A binder for this toxin, from an unclassified Sphingomonas, has to satisfy a chemically mixed surface. The site runs across helices and a stretch of strand, where oily side chains that prefer burial sit beside charged ones that need water or a partner. How does a nanobody cover one kind without stranding the other?

The target, which may be a single domain of the toxin: MSLELKFAKRAEDDLQQIWRYSAIEWGVEQADAYITGMRARCMLLCDNPALGPERFYGRRALRRWPAGSHILYYRIEGRRVRVVRILHSAMDPRRHLS

The starting nanobody, 124 residues long: QVQLVESGGGLVQPGGSLRLSCAASGFTLSLFAMGWFRQDPGKEREFVAALSSLDGSPAYADSVKGRFTISRDNAKNTLYLQMNNPKPEDTAVYYCARGFGWTSDFSVDKVYYWGQGTQVTVSS

A model of the two together, with the target as the first chain:
């Protein structure tokens, strides 16, 4: 049974920034394609929520899973997958999650 | 090229019904946040209804809940607004809107593409 997908407000802001950056750098069509690919990765987590290994960032326990050049940081909350942040894979999560 | 073309506007009696359509081209409608806004002359555009791209769940402004229904037909790549029991205060230009990907909060500042609008006039 697939879990429900939810996004924290910060993750929605991350997505908007990713789209805007991608549109400036590569154009709207490429930005749309990138976001669509990200959605597919999120849906995979809804079917298999434990795919991403759990890690601690300070006192926060979050799972991580790659999506393109970004990492989805998420939690399993009952029947929900909540994406907390979407950070570029080159970023240090300890500086951006805590 | 992304295009949104509204149709179905016109004059309607209070208590009647009207169905607005928004034909989308250049993208797959179901993969993006889609919604309807409306505008009186000289005022800001006002949120009416939206569909989440994540699960297709609708959201409505309090002023239209129970009277308007947003829906889509994925095979026709078309968004709809069924306007039941319209009131004179529903008179406005109605705009189809597409946002940035699949956000759960659909506000004017998150709209990247607008249609050209269709006039709805509810007789007073």
């Amino acid at each position: 049974m697939s879990l429900e997908l939810k996004f924290a407000k910060r993750a929605e802001d991350d997505l908007q920034q990713i789209w805007r950056y991608s549109a400036i750098e590569w154009g709207v069509e490429q930005a749309d394609a990138y976001i669509t690919g990200m959605r597919a990765r999120c849906m995979l987590l809804c079917d298999n929520p434990a795919l991403g290994p759990e890690r601690f960032y300070g006192r926060r326990a979050l799972r991580r899973w790659p999506a393109g050049s970004h990492i989805l940081y998420y939690r399993i909350e009952g029947r929900r997958v909540r994406v907390v942040r979407i950070l570029h894979s080159a970023m240090d999560p300890r500086r951006h999650l805590s | 090229q992304v295009q949104l073309v509204e149709s179905g506007g016109g004059l309607v009696q209070p208590g009647g019904s009207l169905r607005l359509s928004c034909a989308a081209s250049g993208f797959t409608l179901s993969l993006f946040a889609m919604g309807w806004f409306r505008q009186d002359p000289g005022k800001e555009r006002e949120f009416v209804a939206a569909l989440s791209s994540l699960d297709g769940s609708p959201a409505y402004a309090d002023s239209v809940k129970g009277r308007f229904t947003i829906s889509r037909d994925n095979a026709k790549n078309t968004l709809y607004l069924q306007m039941n029991n319209p009131k004179p205060e529903d008179t406005a230009v109605y705009y189809c809107a597409r946002g940035f990907g699949w956000t759960s909060d659909f506000s004017v500042d998150k709209v990247y593409y607008w249609g050209q609008g269709t006039q709805v006039t509810v007789s007073s």

Nothing here comes from an assay: the structures and all effects on binding are computed predictions. Each mutant is made from, and compared with, the best design so far, called the template. Numbering is sequential along each chain and follows no antibody scheme.

## Positions 54 and 112

What comes of changing the binder's leucine 54 to phenylalanine and tyrosine 112 to glutamate together? Leu54, in CDR2, rests on the toxin's Leu5 and Phe7, while Tyr112, in CDR3, lies against its Trp19.

Result: The mutant ranks about level with the template, which stays. Phe54 also reaches the toxin's Met43, but Glu112 only grazes Trp19 and Arg20. The binder's Arg98 loses its salt bridge to the toxin's Asp32 as CDR1 gains contacts there, so gains and losses may cancel.

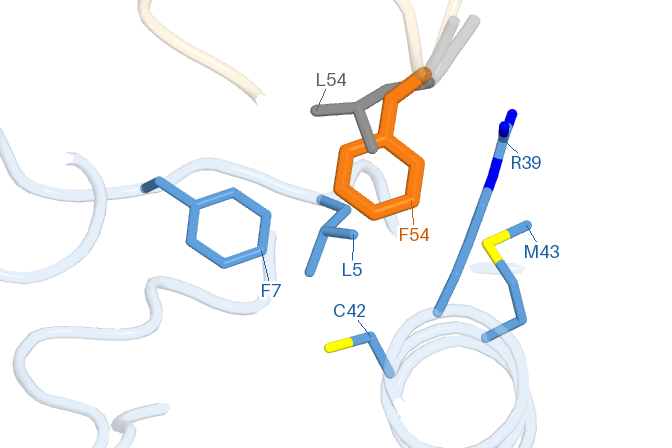
Leucine 54 to phenylalanine near Leu5, Phe7, Arg39, Cys42 and Met43, with the old side chain gray, the new one orange and target residues blue. Dashes in these pictures mark polar contacts in a single prediction; a bond that most other predictions lack is treated as absent in the text.

## The hydroxyl at 112

Does tyrosine 112 to phenylalanine, which removes only a hydroxyl, matter beside the toxin's Trp19?

Result: Predicted affinity holds steady, and the template is kept. Phe112 meets Trp19 as the tyrosine does, suggesting that the hydroxyl adds little.

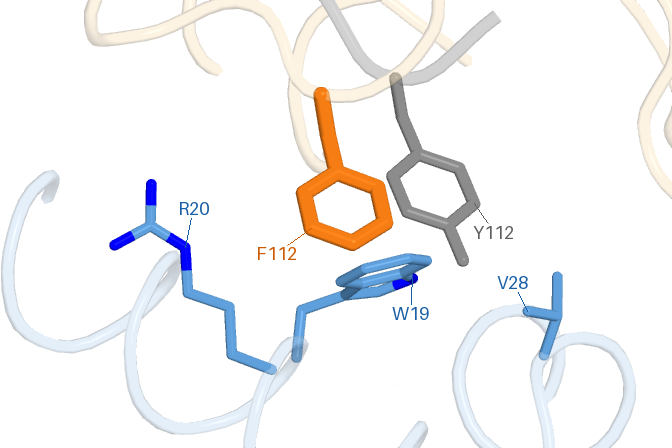
Tyrosine 112 to phenylalanine, with the target's Trp19, Arg20 and Val28.

## Position 54 alone

What does leucine 54 to phenylalanine do by itself, against the toxin's strand residues Leu5 and Phe7?

Result: The calculation has no real preference, so leucine stays. The ring keeps both neighbors and adds the toxin's Arg39 and Met43, while the binder's Asp105 pairs with the toxin's Lys9. Either hydrophobic side chain seems adequate here.

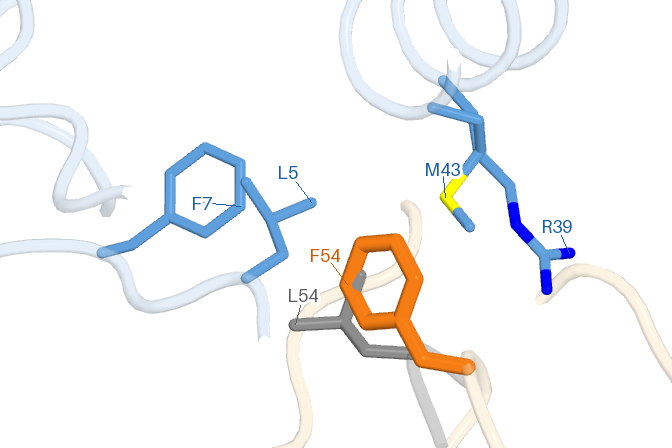
Leucine 54 to phenylalanine, with the target's Leu5, Phe7, Arg39 and Met43.

## An amide at 112

How does tyrosine 112 to asparagine fare, putting a small polar group where a ring meets the toxin's Trp19?

Result: Predicted affinity rises, and this mutant becomes the template. Asn112 still touches Trp19, and the binder's Lys110 gains a salt bridge to the toxin's Asp13. A ring is evidently optional, and the smaller residue may let the loop settle differently.

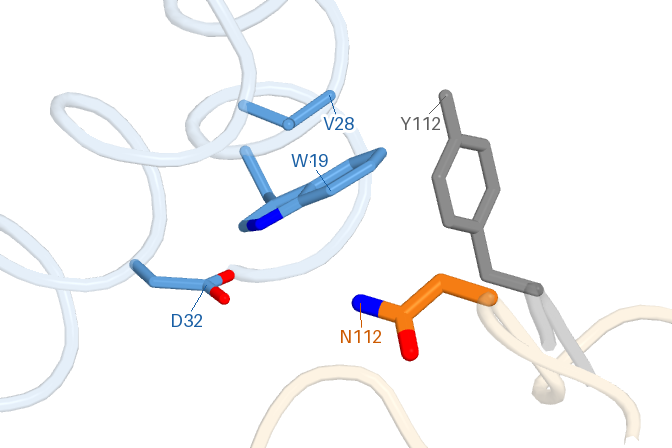
Tyrosine 112 to asparagine, with the target's Trp19, Val28 and Asp32.

## Glycine at 98

Arg98, at the base of CDR3, forms a salt bridge with the toxin's Asp32. What follows from changing arginine 98 to glycine?

Result: The mutant ranks far lower and is dropped. It cannot be placed reliably on the toxin. Glycine removes the partner for Asp32 and may also loosen the loop.

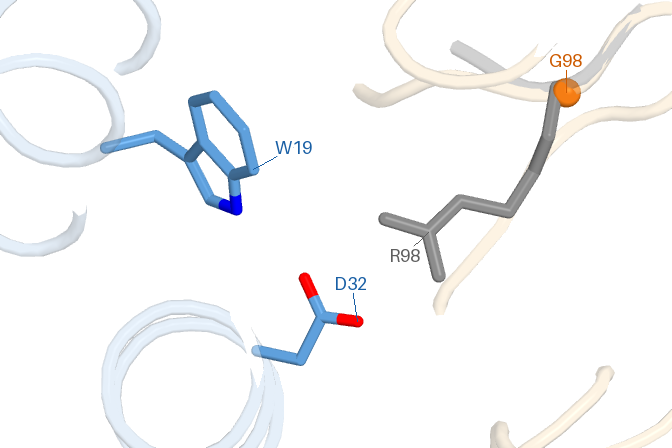
Arginine 98 to glycine, laid onto the earlier design's pose, with the target's Trp19 and Asp32.

## Leucine at 100

The binder's Phe100 lies along the toxin's Gln16, Trp19 and Arg20. What is the effect of phenylalanine 100 to leucine?

Result: The ranking hardly moves, and Phe100 remains. Leucine keeps Gln16 and Trp19 and trades Arg20 for Leu15, while the binder's Asp109 loses a backbone hydrogen bond to Gln16. Nonpolar bulk appears to serve without being aromatic.

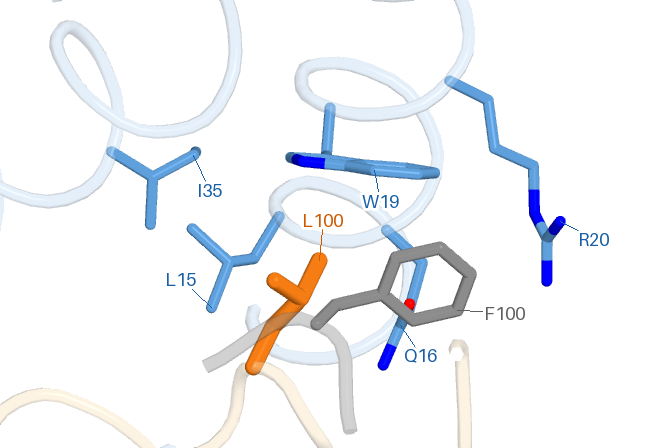
Phenylalanine 100 to leucine, with the target's Leu15, Gln16, Trp19, Arg20 and Ile35.

## Positions 32 and 110

What about phenylalanine 32 to tyrosine with lysine 110 to alanine? In this template the binder's Phe32, in CDR1, only brushes the toxin's Thr36. Lys110 pairs with the toxin's Asp13 but sits near its like-charged Lys9.

Result: Predicted affinity decreases, and neither replacement is kept. The modelled placement is uncertain, so there is no telling whether the added hydroxyl, the missing lysine or both are responsible.

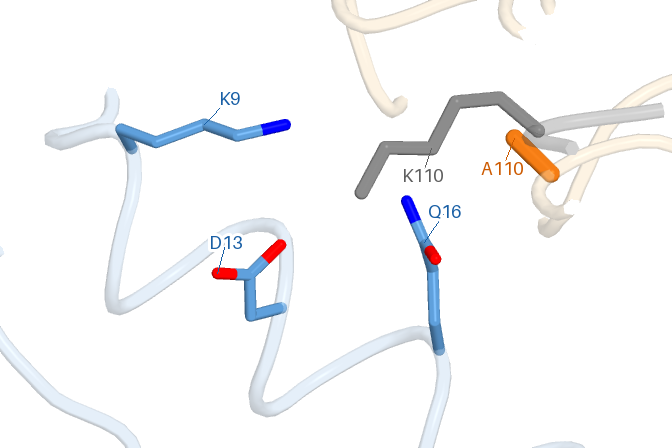
Lysine 110 to alanine, with the target's Lys9, Asp13 and Gln16.

## A ring at 103

How does threonine 103 to phenylalanine play out, where CDR3 leans against the toxin's Glu12?

Result: The two rank about equally, so threonine stays. The ring keeps Glu12 and reaches Leu15, but the binder's Lys110 loses its bridge to Asp13. There seems to be room for a larger residue, without a net reward.

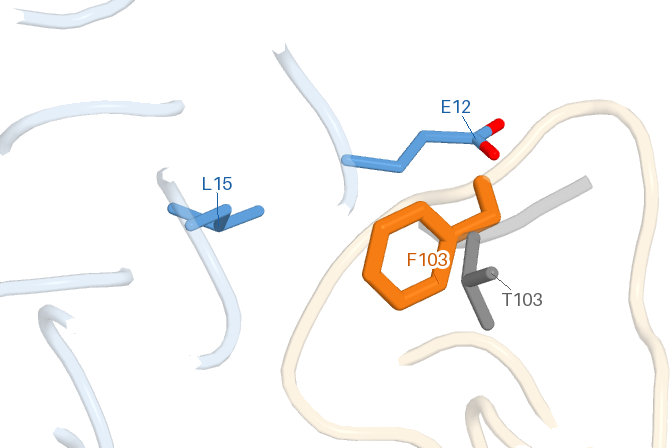
Threonine 103 to phenylalanine, with the target's Glu12 and Leu15.

## Histidine at 98

What does arginine 98 to histidine mean for the binder's salt bridge to the toxin's Asp32?

Result: The calculation strongly disfavors it, and arginine is retained. No dependable binding arrangement emerges. Histidine is shorter and mostly uncharged at neutral pH, so, like glycine, it probably cannot supply the reach and charge that Asp32 calls for.

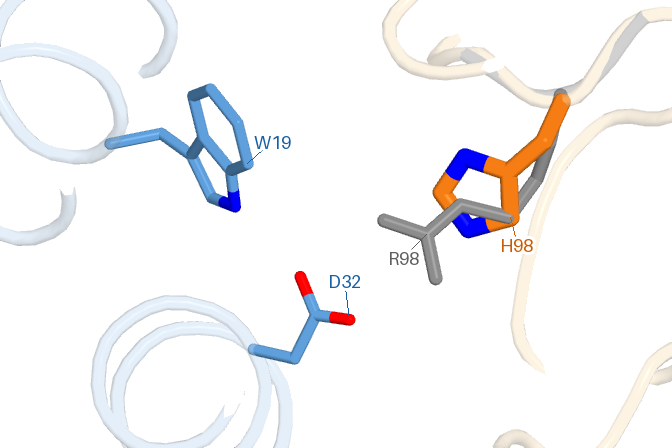
Arginine 98 to histidine, laid onto the earlier design's pose, with the target's Trp19 and Asp32.

## Positions 105 and 110

The binder's Asp105 pairs with the toxin's Lys9, and its Lys110 pairs with Asp13 while also lying close to Lys9. What happens with aspartate 105 to isoleucine plus lysine 110 to asparagine?

Result: The mutant ranks higher, and both replacements enter the template. Ile105 makes no lasting contact, and Asn110 just skims the toxin's Glu12 and Gln16. Exposed salt bridges often contribute little, and relieving the repulsion with Lys9 may outweigh their loss, though neither replacement can be credited alone.

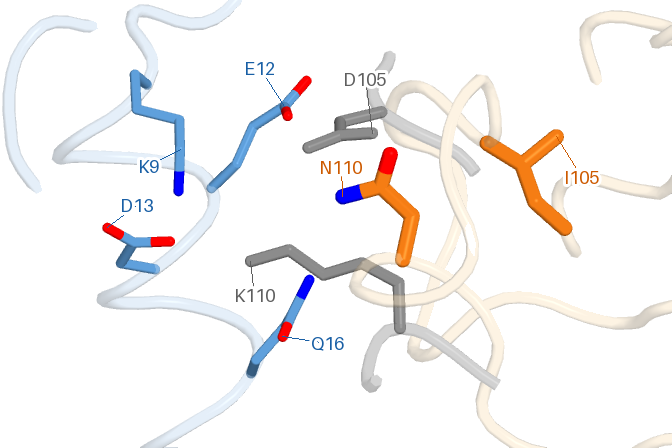
Lysine 110 to asparagine and aspartate 105 to isoleucine, with the target's Lys9, Glu12, Asp13 and Gln16.

## Positions 30 and 54

How does the site respond to serine 30 to arginine with leucine 54 to lysine? The binder's Ser30 lightly touches the toxin's Arg39, and Leu54 now rests on Leu5 and Arg39.

Result: Predicted affinity falls, so the template stands. Lys54 gives up that packing for a hydrogen bond to the backbone of the toxin's Leu3, and Arg30 only grazes Arg39. Lost hydrophobic contact or extra positive charge near Arg39 could each be the cause.

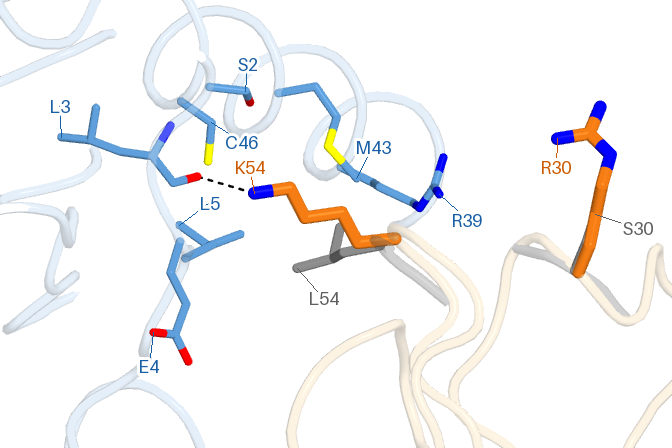
Leucine 54 to lysine and serine 30 to arginine, with the target's Ser2, Leu3, Glu4, Leu5, Arg39, Met43 and Cys46.

## An acid at 102

The binder's Trp102 sits among the toxin's Phe7, Leu15, Ile35, Met38, Arg39 and Cys42. Where does tryptophan 102 to aspartate lead?

Result: Predicted affinity drops sharply, and the replacement is discarded. The model finds no convincing placement. Even with Arg39 nearby, a small charged group probably leaves this oily pocket unfilled and is costly to strip of water.

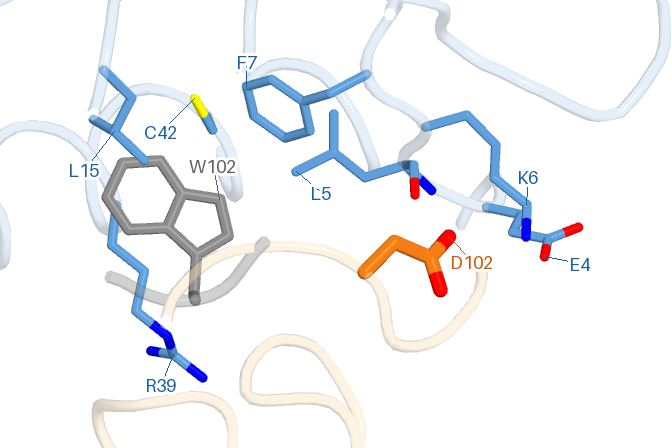
Tryptophan 102 to aspartate, laid onto the earlier design's pose, with the target's Glu4, Leu5, Lys6, Phe7, Leu15, Arg39 and Cys42.

## Histidine at 100

What does phenylalanine 100 to histidine, one flat ring for another, do against the toxin's Gln16, Trp19 and Arg20?

Result: This mutant ranks much lower and is set aside. Its position on the toxin is unresolved. Since leucine is tolerated, histidine's polarity is the likely problem.

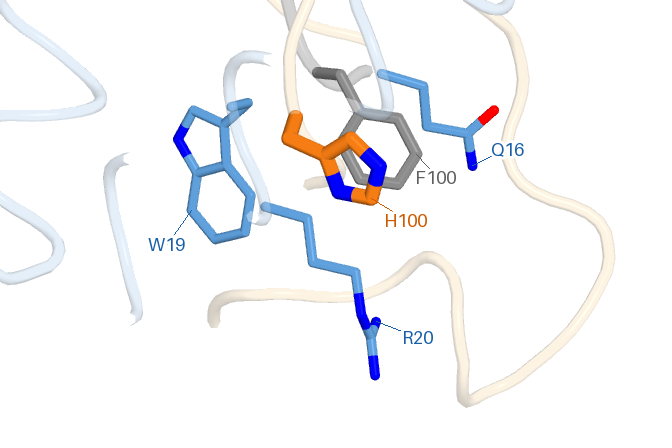
Phenylalanine 100 to histidine, with the target's Gln16, Trp19 and Arg20.

## The hydroxyl at 53

The binder's Ser53, in CDR2, makes a backbone hydrogen bond with the toxin's Arg39. Does serine 53 to alanine make a difference?

Result: Predicted affinity is essentially unchanged, and serine stays. The bond survives, presumably because it does not use the serine side chain, although the binder's Leu54 slips off Arg39.

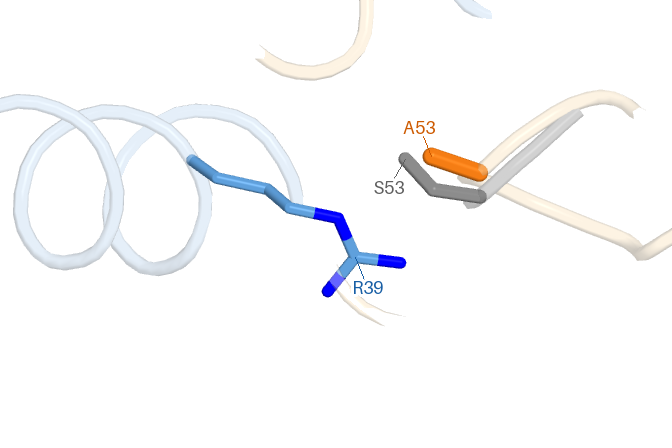
Serine 53 to alanine, with the target's Arg39.

## An acid at 103

In the current template, Thr103 touches the toxin's Phe7 and Glu12. How does threonine 103 to aspartate compare?

Result: It is heavily disfavored by the calculation and goes no further. Asp103 puts negative charge beside Glu12, and the binder's Asp55 ends up near the toxin's Glu4. Repulsion is a plausible explanation, since neutral threonine and phenylalanine both fit.

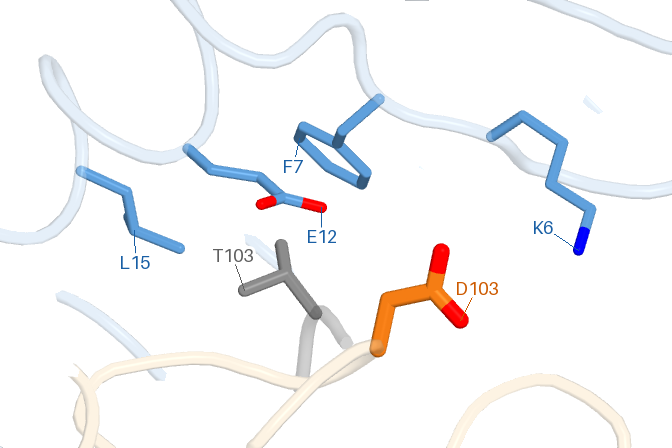
Threonine 103 to aspartate, with the target's Lys6, Phe7, Glu12 and Leu15.

## Serine at 100

What about phenylalanine 100 to serine, on the patch formed by the toxin's Gln16, Trp19 and Arg20?

Result: Predicted affinity decreases steeply, so Phe100 is kept. Serine makes only glancing contact with Gln16, Trp19 and Ile35. The binder's Ser104 also loses a hydrogen bond to the toxin's Glu12, and Leu54 leaves Arg39. Together with leucine and histidine, this points to a need for a sizeable nonpolar side chain.

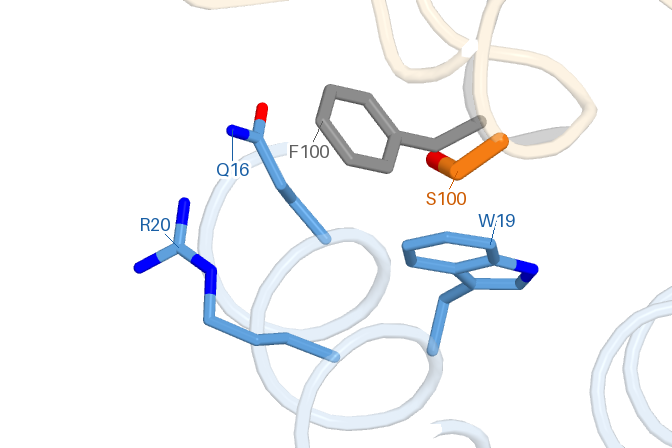
Phenylalanine 100 to serine, with the target's Gln16, Trp19 and Arg20.

## Tryptophan at 32

The binder's Phe32 now lies against the toxin's Asp32. What does phenylalanine 32 to tryptophan bring?

Result: The mutant ranks alongside the template, which is retained. The larger ring adds the toxin's Ile35, but the Ser104 bond to Glu12 and the Leu54 contact with Arg39 disappear, and the binder's Asp55 nears Glu4. These shifts may offset the added contact.

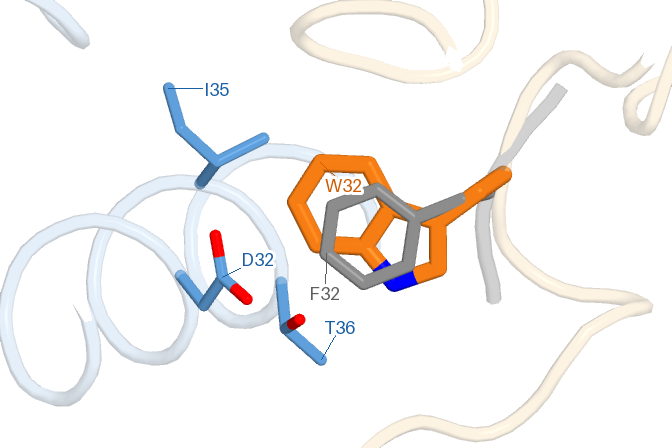
Phenylalanine 32 to tryptophan, with the target's Asp32, Ile35 and Thr36.

## Phenylalanine at 102

How does tryptophan 102 to phenylalanine suit the pocket lined by the toxin's Phe7, Leu15, Ile35, Met38, Arg39 and Cys42?

Result: Predicted affinity increases, making this the new template. Phe102 touches the same residues, so the contacts alone do not explain the gain. A smaller, wholly nonpolar ring may sit more comfortably.

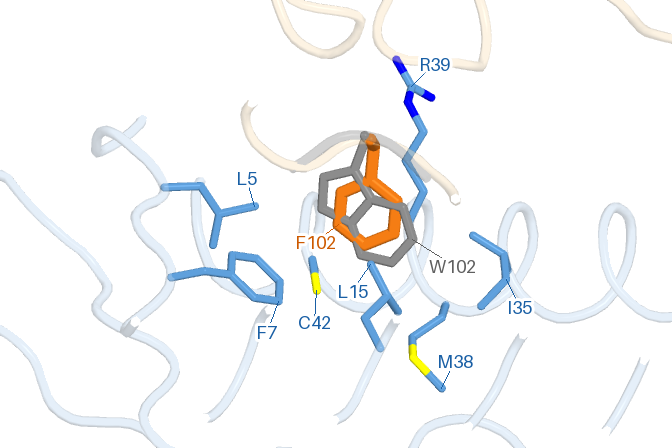
Tryptophan 102 to phenylalanine, with the target's Leu5, Phe7, Leu15, Ile35, Met38, Arg39 and Cys42.

## Positions 101 and 102

What comes of glycine 101 to glutamate together with phenylalanine 102 to tyrosine? The binder's Gly101 just brushes the toxin's Ile35, and Phe102 occupies the pocket beside it.

Result: The pair ranks far lower and is not adopted. No trustworthy placement is found. Glutamate may crowd a tight spot, or the tyrosine hydroxyl may be buried without a partner, but the two effects cannot be separated.

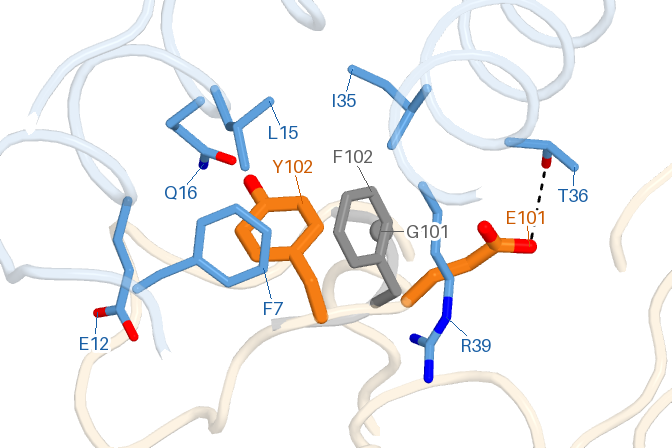
Phenylalanine 102 to tyrosine and glycine 101 to glutamate, with the target's Phe7, Glu12, Leu15, Gln16, Ile35, Thr36 and Arg39.

## What this target wants

The best design carries tyrosine 112 to asparagine, aspartate 105 to isoleucine, lysine 110 to asparagine and tryptophan 102 to phenylalanine. It ranks far higher than the starting nanobody, and its interface is predicted with confidence.

Its sequence: QVQLVESGGGLVQPGGSLRLSCAASGFTLSLFAMGWFRQDPGKEREFVAALSSLDGSPAYADSVKGRFTISRDNAKNTLYLQMNNPKPEDTAVYYCARGFGFTSIFSVDNVNYWGQGTQVTVSS

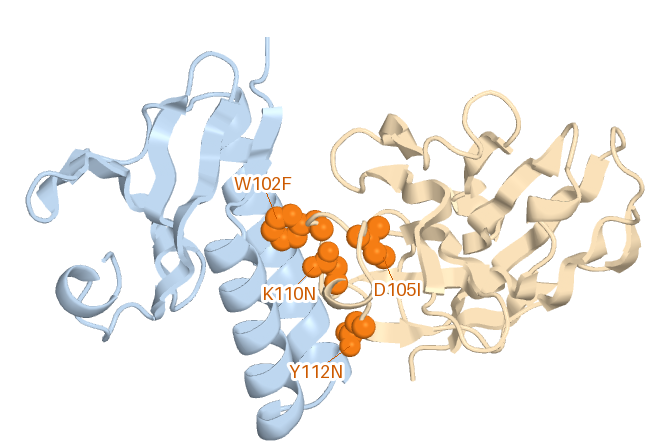
The final complex, with the target pale blue, the binder pale orange and side chains that differ from the start as orange spheres.

The predictions favor an interface carried mainly by CDR3. Position 102 needs a hydrophobic ring for the pocket around the toxin's Phe7, Leu15 and Ile35, with phenylalanine preferred to tryptophan. Position 100 needs nonpolar bulk against Gln16 and Trp19, from phenylalanine or leucine. Position 98 is best left as arginine, paired with the toxin's Asp32.

Around that core, the calculation accepts leucine or phenylalanine at binder position 54, phenylalanine or tryptophan at 32, serine or alanine at 53, and threonine or phenylalanine at 103. It prefers asparagine to tyrosine at 112, and uncharged Ile105 and Asn110, as a pair, to the original charges.

The predictions argue against polar residues at 100, glycine or histidine at 98, and aspartate either in the pocket at 102 or beside the toxin's Glu12 at 103. Enlarging side chains at 32, 54 or 103 just to touch more of the toxin brings no predicted gain.